# Reshaping a minibinder against a Streptomyces GRAM domain-containing protein

The starting design was a 72-residue helical minibinder, set against a GRAM domain-containing protein from Streptomyces.

Target sequence: MSDPEFTATGVRIDRWPRALTRAGKVLIRDGRLHLLTSSDREIDSAPLGAVSAARSWLPGRAATVARMNGTRYRLRIPAGRFLEAVRRARTAVD

Starting binder sequence: NLAGHSREFREDYRELRALVRAAARRRGMSLAGWFRSWVSRRRGFSARQREIIRLALPDLEEDDRERARRNA

Folding the sequences together gives this model.
Amino acid sequence: MSDPEFTATGVRIDRWPRALTRAGKVLIRDGRLHLLTSSDREIDSAPLGAVSAARSWLPGRAATVARMNGTRYRLRIPAGRFLEAVRRARTAVD
Amino acid sequence: NLAGHSREFREDYRELRALVRAAARRRGMSLAGWFRSWVSRRRGFSARQREIIRLALPDLEEDDRERARRNA
Repeated sequence: MSDPEFTATGVRIDRWPRALTRAGKVLIRDGRLHLLTSSDREIDSAPLGAVSAARSWLPGRAATVARMNGTRYRLRIPAGRFLEAVRRARTAVD
Repeated sequence: NLAGHSREFREDYRELRALVRAAARRRGMSLAGWFRSWVSRRRGFSARQREIIRLALPDLEEDDRERARRNA
């Protein structure tokens, strides 16, 4: 089992206007983004090539917006670390 | 009108207004007051983001007036 390229726990994950979890997990593993509950149940996943991710421009706590599978998620996660990991994982596909 | 804009635009507009309301409430400020201050402190808005901001400000001002009437 390969180690993930990125992992964060304790992440609030919203599908506005609802919070899906206050203590979710965000993983990048084998070129895929995974959003999980605190009990490791999958909320969503997609290949990184099918994910759009950016810093949220909206007011409030620093957050990242990730779009995949027709859904927009807000992730309360430091955007710099996460976006760099997304970028790194995309180039590693070469 | 909002109907002439994409779904993504309309979602951002609605979420912006909700977040401004929460932030202004936390600070005990008017919605428009907090929002103007937030806009003035930021740089680099896209054309789309500027249009969302332009549409939101008068609606936030009206929200402030409605709140003032209810609290009077």

All structures and binding effects here are model predictions, and experiments might show otherwise.

The binder's first helix laid Glu8, Asp12 and Glu15 against Arg67, Arg72 and Arg74 on the target's strands, and also reached the target's Trp16. The binder's Leu16, Leu19, Trp34 and Trp38 gathered around a target loop bearing Trp57, Leu58 and Pro59, while its Phe45, Gln49, Ile52 and Ile53 lined that Trp57. Every change below was made to the binder's working design, the best so far.

## Step 1: glycine in place of Asp12

The glycine variant, modelled with the target, seemed a far weaker binder. Asp12 had formed a salt bridge with the target's Arg72, and without it no reliable pose emerged. Glycine removes the charge and can loosen a helix; either may have mattered.

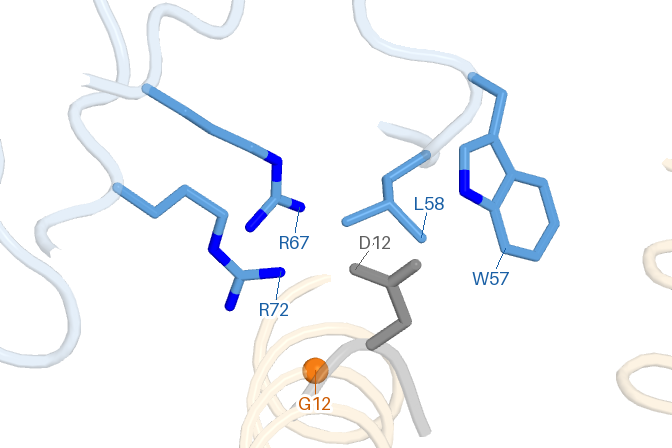
Glycine (orange) in place of Asp12 (gray), overlaid on the earlier pose, with target Trp57, Leu58, Arg67 and Arg72 in blue. Dashes in these pictures mark polar contacts in a single prediction; the text counts only contacts that most of the models share.

## Step 2: arginine in place of Gln49

As I read it, this was a non-event for predicted binding. Arginine lay against the target's Trp57 as glutamine had, presumably using its long stem. The binder's Arg14 also met the target's Trp16, but the working design stayed.

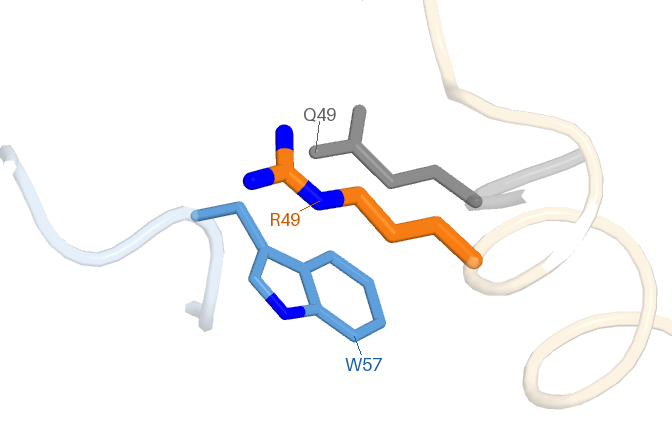
Arginine in place of Gln49, beside target Trp57.

## Step 3: histidine in place of Phe45, glutamate in place of Ile53

Predicted binding fell sharply after this pair. Both original residues had rested on the target's Trp57, and the variant could not be placed with confidence. Polar replacements probably suit that ring poorly, though neither was tested alone.

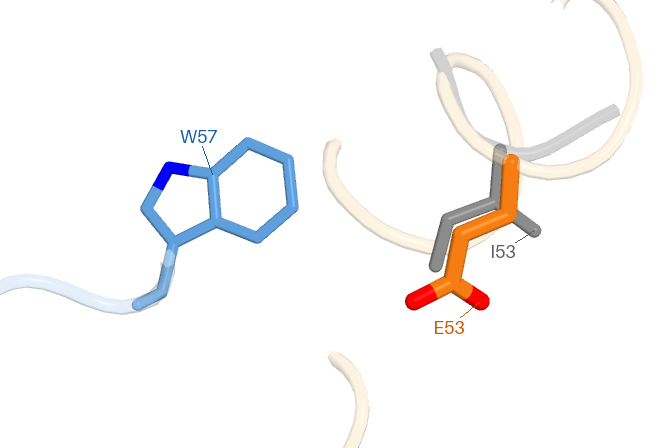
Glutamate in place of Ile53, beside target Trp57.

## Step 4: tyrosine in place of Leu19

In the model, the tyrosine variant looked much weaker. Leucine had sat against the target's Leu58 and Pro59; tyrosine gave no dependable pose, perhaps because its ring needed more room.

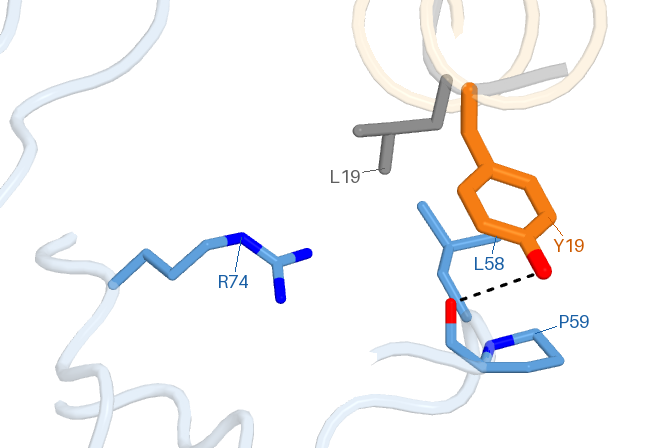
Tyrosine in place of Leu19, with target Leu58, Pro59 and Arg74.

## Step 5: isoleucine in place of Arg7

To my eye, isoleucine made no real difference to computed binding. Arg7 had only grazed the target's Gly70, so there was little to lose. Isoleucine found no steady partner, the binder's Glu8 lost its packing against target Arg67, and the change was dropped.

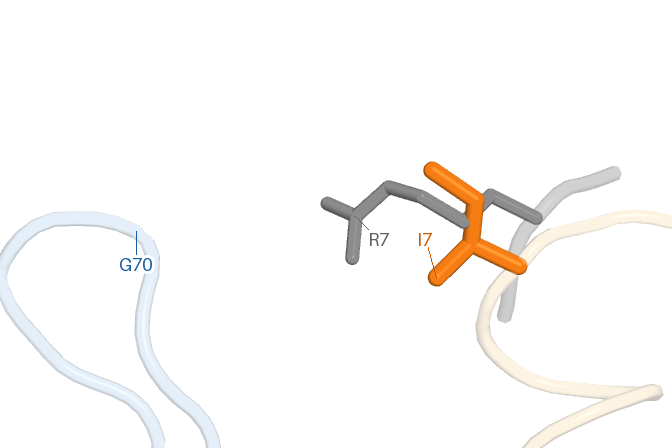
Isoleucine in place of Arg7, near target Gly70.

## Step 6: aspartate in place of Glu8, glutamine in place of Arg48

Predicted binding improved, and this pair entered the working design. The shorter aspartate kept the salt bridge to the target's Arg67 but no longer lay along it, while glutamine gave up a faint touch on target Trp57. The binder's Glu11 gained a salt bridge to target Arg72, and its Arg14 reached target Trp16. The acidic face may have seated better, but neither change can take sole credit.

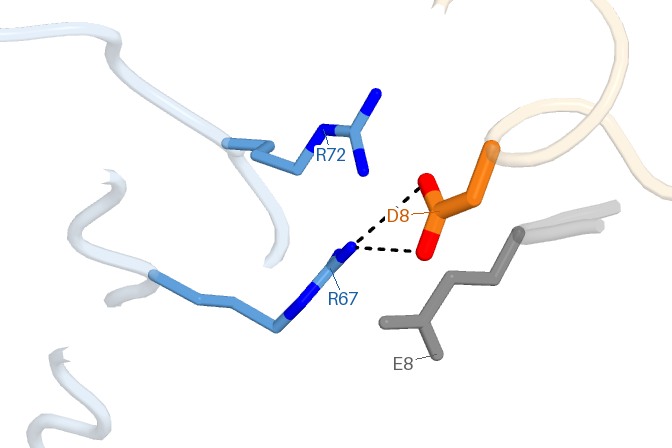
Aspartate in place of Glu8, with target Arg67 and Arg72.

## Step 7: serine in place of Asp12

Modelled in complex, the serine variant appeared weaker. Asp12 by now both hydrogen-bonded to the target's Trp57 and paired with its Arg72. Serine kept hydrogen bonding to Trp57 but lost the salt bridge, and the pose shifted. Taken with glycine, this suggested that the charge mattered.

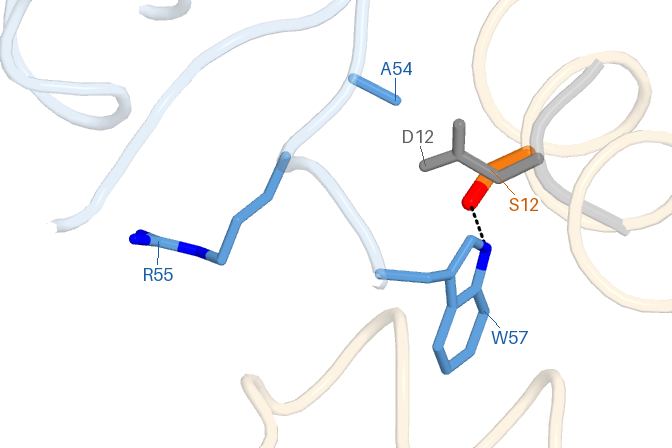
Serine in place of Asp12, with the old binder overlaid on the new pose, near target Ala54, Arg55 and Trp57.

## Step 8: threonine in place of Arg7, alanine in place of Leu16

I read this pair as a large loss for predicted binding. Threonine removed a like-charge approach to the target's Arg15 and made no lasting contact. Alanine still reached target Leu58 but lost Pro59, although the binder's Ala18 picked up target Trp16. Since position 7 had tolerated isoleucine, I suspected the missing leucine bulk.

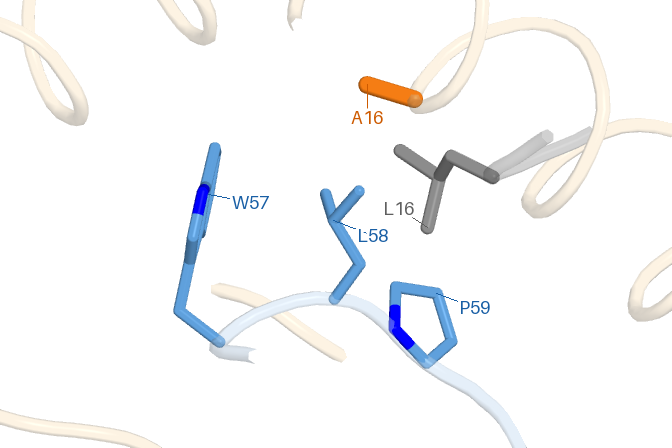
Alanine in place of Leu16, with target Trp57, Leu58 and Pro59.

## Step 9: glutamine in place of Arg7, methionine in place of Trp34, tryptophan in place of Gln49

Computed binding dropped steeply, leaving no trustworthy pose. Arg7 had been near the target's Arg15, Trp34 against its Pro59 and Gln49 against its Trp57. Losing a ring on proline or crowding Trp57 could each have contributed.

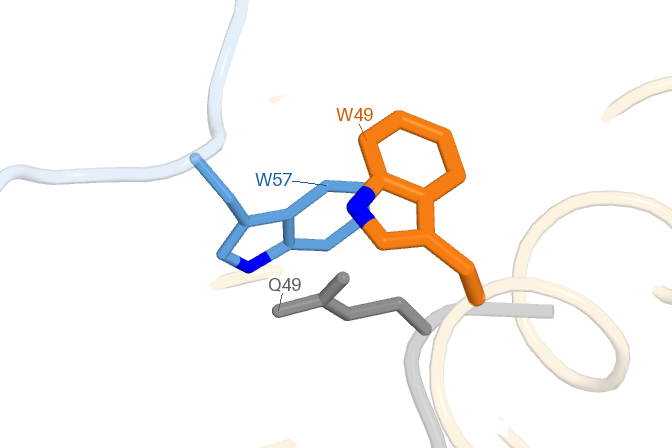
Tryptophan in place of Gln49, overlaid on the earlier pose, beside target Trp57.

## Step 10: valine in place of Glu11, phenylalanine in place of Arg42, tryptophan in place of Gln49

This variant was modelled as a far poorer binder, with no settled placement. Valine could not maintain Glu11's salt bridge to the target's Arg72. The other two changes put rings where Arg42 had brushed target Trp57 and Gln49 had leaned on it, so the cause remained ambiguous.

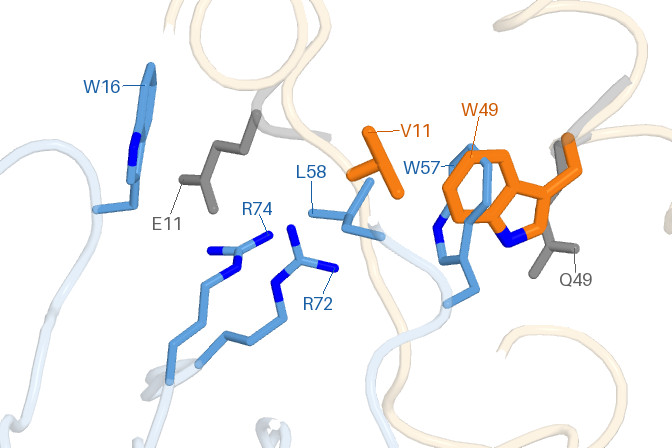
Valine in place of Glu11 and tryptophan in place of Gln49, overlaid on the earlier pose, with target Trp16, Trp57, Arg72 and Arg74.

## Step 11: glutamate in place of Asp12, glutamine in place of Glu15, isoleucine in place of Trp38

For me, this was a heavy loss in predicted binding, and the pose became uncertain. The changes lengthened the acid facing the target's Arg72 and Trp57, neutralized the partner of its Arg74, and removed a ring spanning its Trp57 and Pro59. Their effects could not be separated.

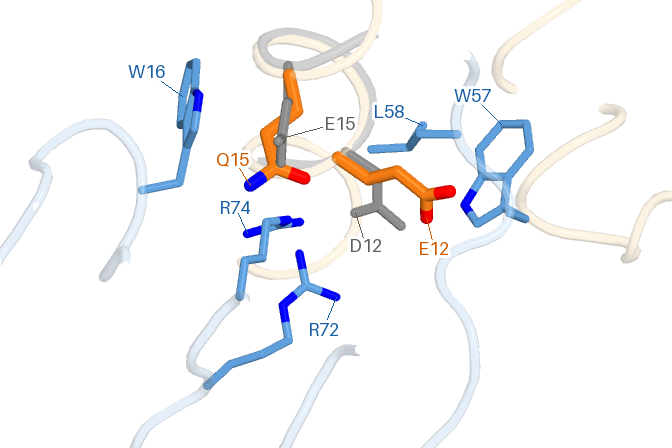
Glutamine in place of Glu15 and glutamate in place of Asp12, overlaid on the earlier pose, with target Trp57, Arg72 and Arg74.

## Step 12: lysine in place of Glu11, methionine in place of Gln49

Expected binding was greatly reduced, and no convincing complex formed. Lysine put a positive charge where Glu11 had paired with the target's Arg72. Repulsion seemed the likelier cause, although methionine also replaced a contact with target Trp57.

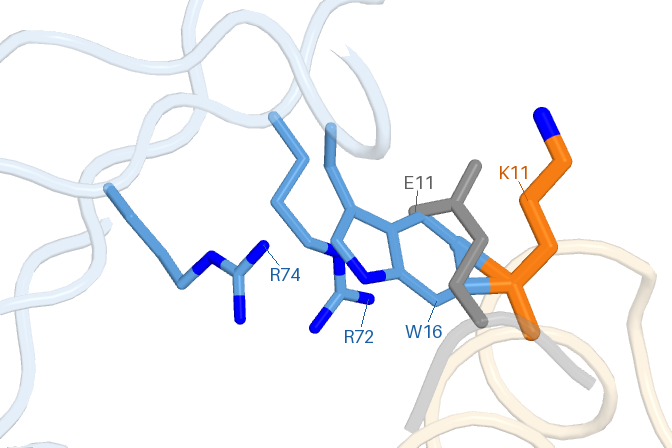
Lysine in place of Glu11, with target Trp16, Arg72 and Arg74.

## Step 13: asparagine in place of Leu19

The asparagine variant seemed stronger in the model and became the working design. It gave up leucine's contact with the target's Leu58, stayed against Pro59 and added a hydrogen bond to that proline's backbone. This apparently outweighed a new like-charge approach between binder Arg26 and target Arg61. A compact hydrogen-bond donor seemed to fit where tyrosine had not.

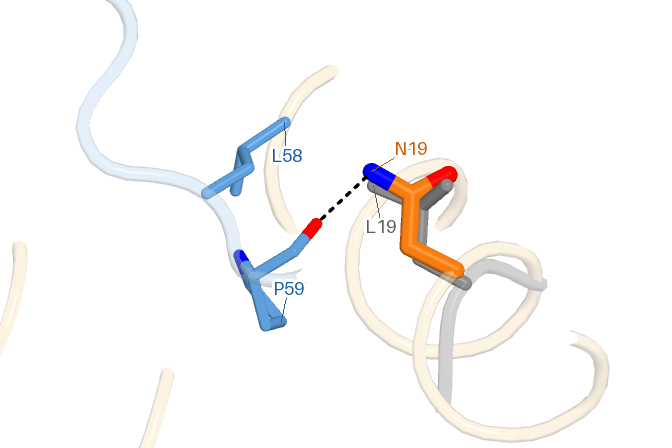
Asparagine in place of Leu19, with target Leu58 and Pro59.

## Step 14: glutamate in place of Arg42

I saw no real shift in predicted binding. Arg42 had only skimmed the target's Trp57, and glutamate held no regular contact, as might be expected at the interface's edge. Arginine stayed.

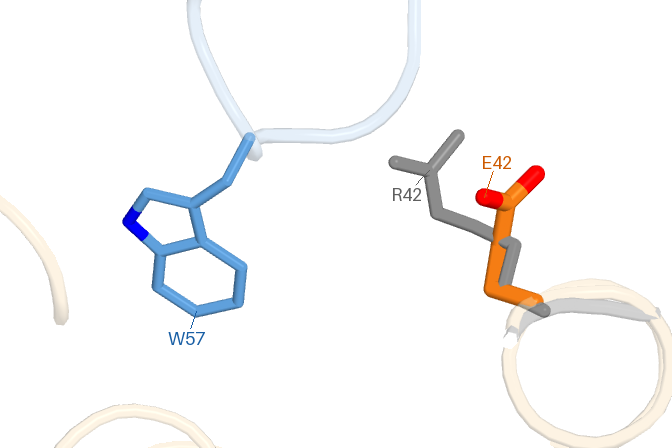
Glutamate in place of Arg42, near target Trp57.

## Step 15: tyrosine in place of Glu15, phenylalanine in place of Asn19, isoleucine in place of Gln49

Predicted binding was much reduced, with no credible pose. Glu15 had paired with the target's Arg74 and touched its Trp16 and Leu58, despite lying near its Asp14. The rings could supply neither that salt bridge nor Asn19's hydrogen bond to target Pro59. Isoleucine also altered a contact with target Trp57, so no single cause stood out.

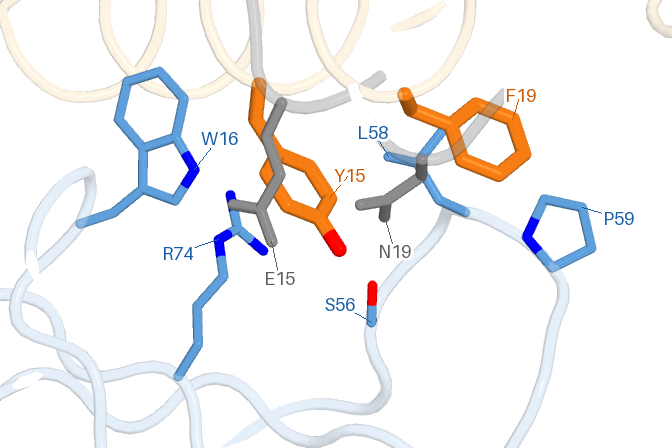
Tyrosine in place of Glu15 and phenylalanine in place of Asn19, with target Trp16, Leu58, Pro59 and Arg74.

## Step 16: glutamate in place of Arg36

As modelled, this variant bound about as well as the working design and was not kept. Neither side chain engaged the target steadily, which probably explained the indifference to charge.

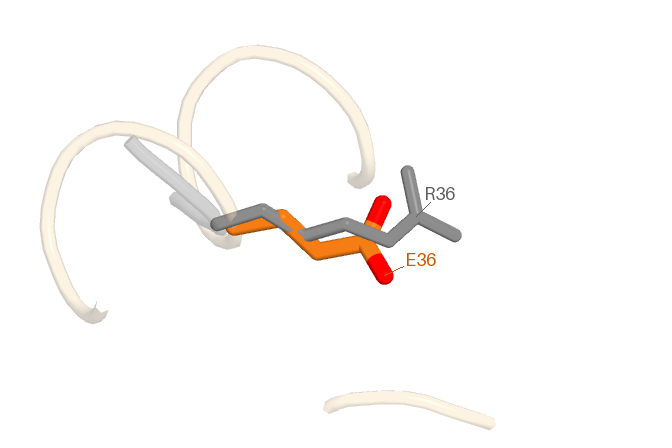
Glutamate in place of Arg36, with no target residue close enough to draw.

## Step 17: phenylalanine in place of Arg14, alanine in place of Ser37, glycine in place of Arg43

I counted this a gain for predicted binding, and all three were carried forward. Phenylalanine took over arginine's contact with the target's Trp16, while positions 37 and 43 had no steady target contact before or after. The binder's Asp8 gained a backbone hydrogen bond with target Arg72, and Glu11 settled against that arginine; Glu15 lost touch with target Leu58. Aromatic packing was a plausible explanation, but was never isolated.

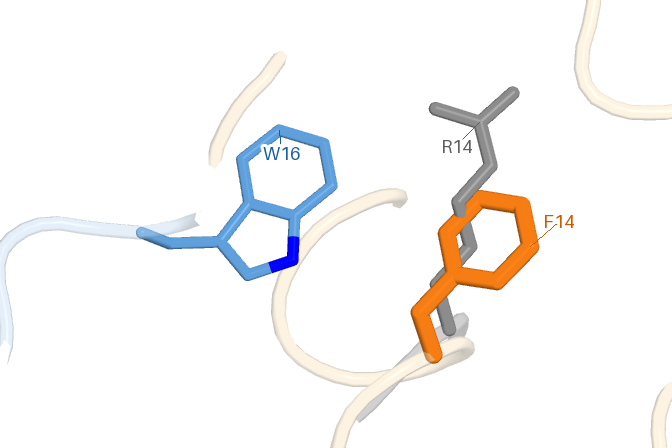
Phenylalanine in place of Arg14, beside target Trp16.

## Step 18: phenylalanine in place of Leu31, glutamate in place of Arg36

Computed binding fell a long way, and the pose was unreliable. Neither original residue had consistently touched the target, so contacts did not explain this. Glutamate alone had been tolerated earlier, which hinted that phenylalanine disturbed the binder's own fold.

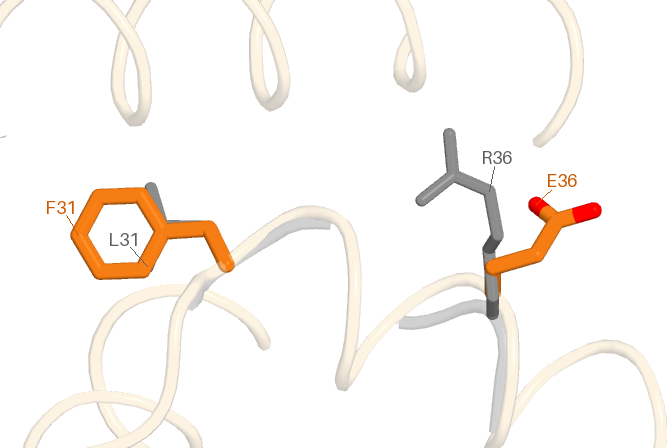
Phenylalanine in place of Leu31 and glutamate in place of Arg36, overlaid on the earlier pose, with no target residue close enough to draw.

## The final design and what the target wants

The best design came from step 17, carrying Asp8, Phe14, Asn19, Ala37, Gly43 and Gln48. It was predicted to bind far better than the start, with a confidently modelled interface.

Final binder sequence: NLAGHSRDFREDYFELRANVRAAARRRGMSLAGWFRAWVSRRGGFSAQQREIIRLALPDLEEDDRERARRNA

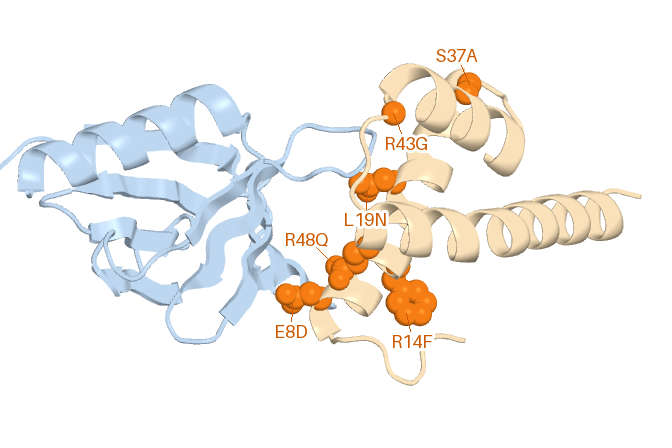
The final complex, target pale blue and binder pale orange, with side chains that differ from the start as orange spheres.

The predictions favored an acidic first helix facing the target's arginines: Asp8 paired with Arg67, Glu11 and Asp12 with Arg72 and Arg74, and Glu15 lay against Arg74. The binder's Phe14 and Arg7 met the target's Trp16, though their individual worth was unproven.

Around the target's loop, they favored the binder's Leu16, Trp34 and Trp38 against Pro59, with compact Asn19 bonding to its backbone. Target Trp57 was best served by a largely hydrophobic lining of Trp38, Phe45, Ile52 and Ile53, with glutamine or arginine at binder position 49.

The predictions argued against removing Asp12's charge or putting a large ring at position 19. Less certainly, since these changes came in groups, they disfavored neutralizing or reversing the other acids, shrinking Leu16 or the tryptophans, making the hydrophobic lining polar, and enlarging Leu31.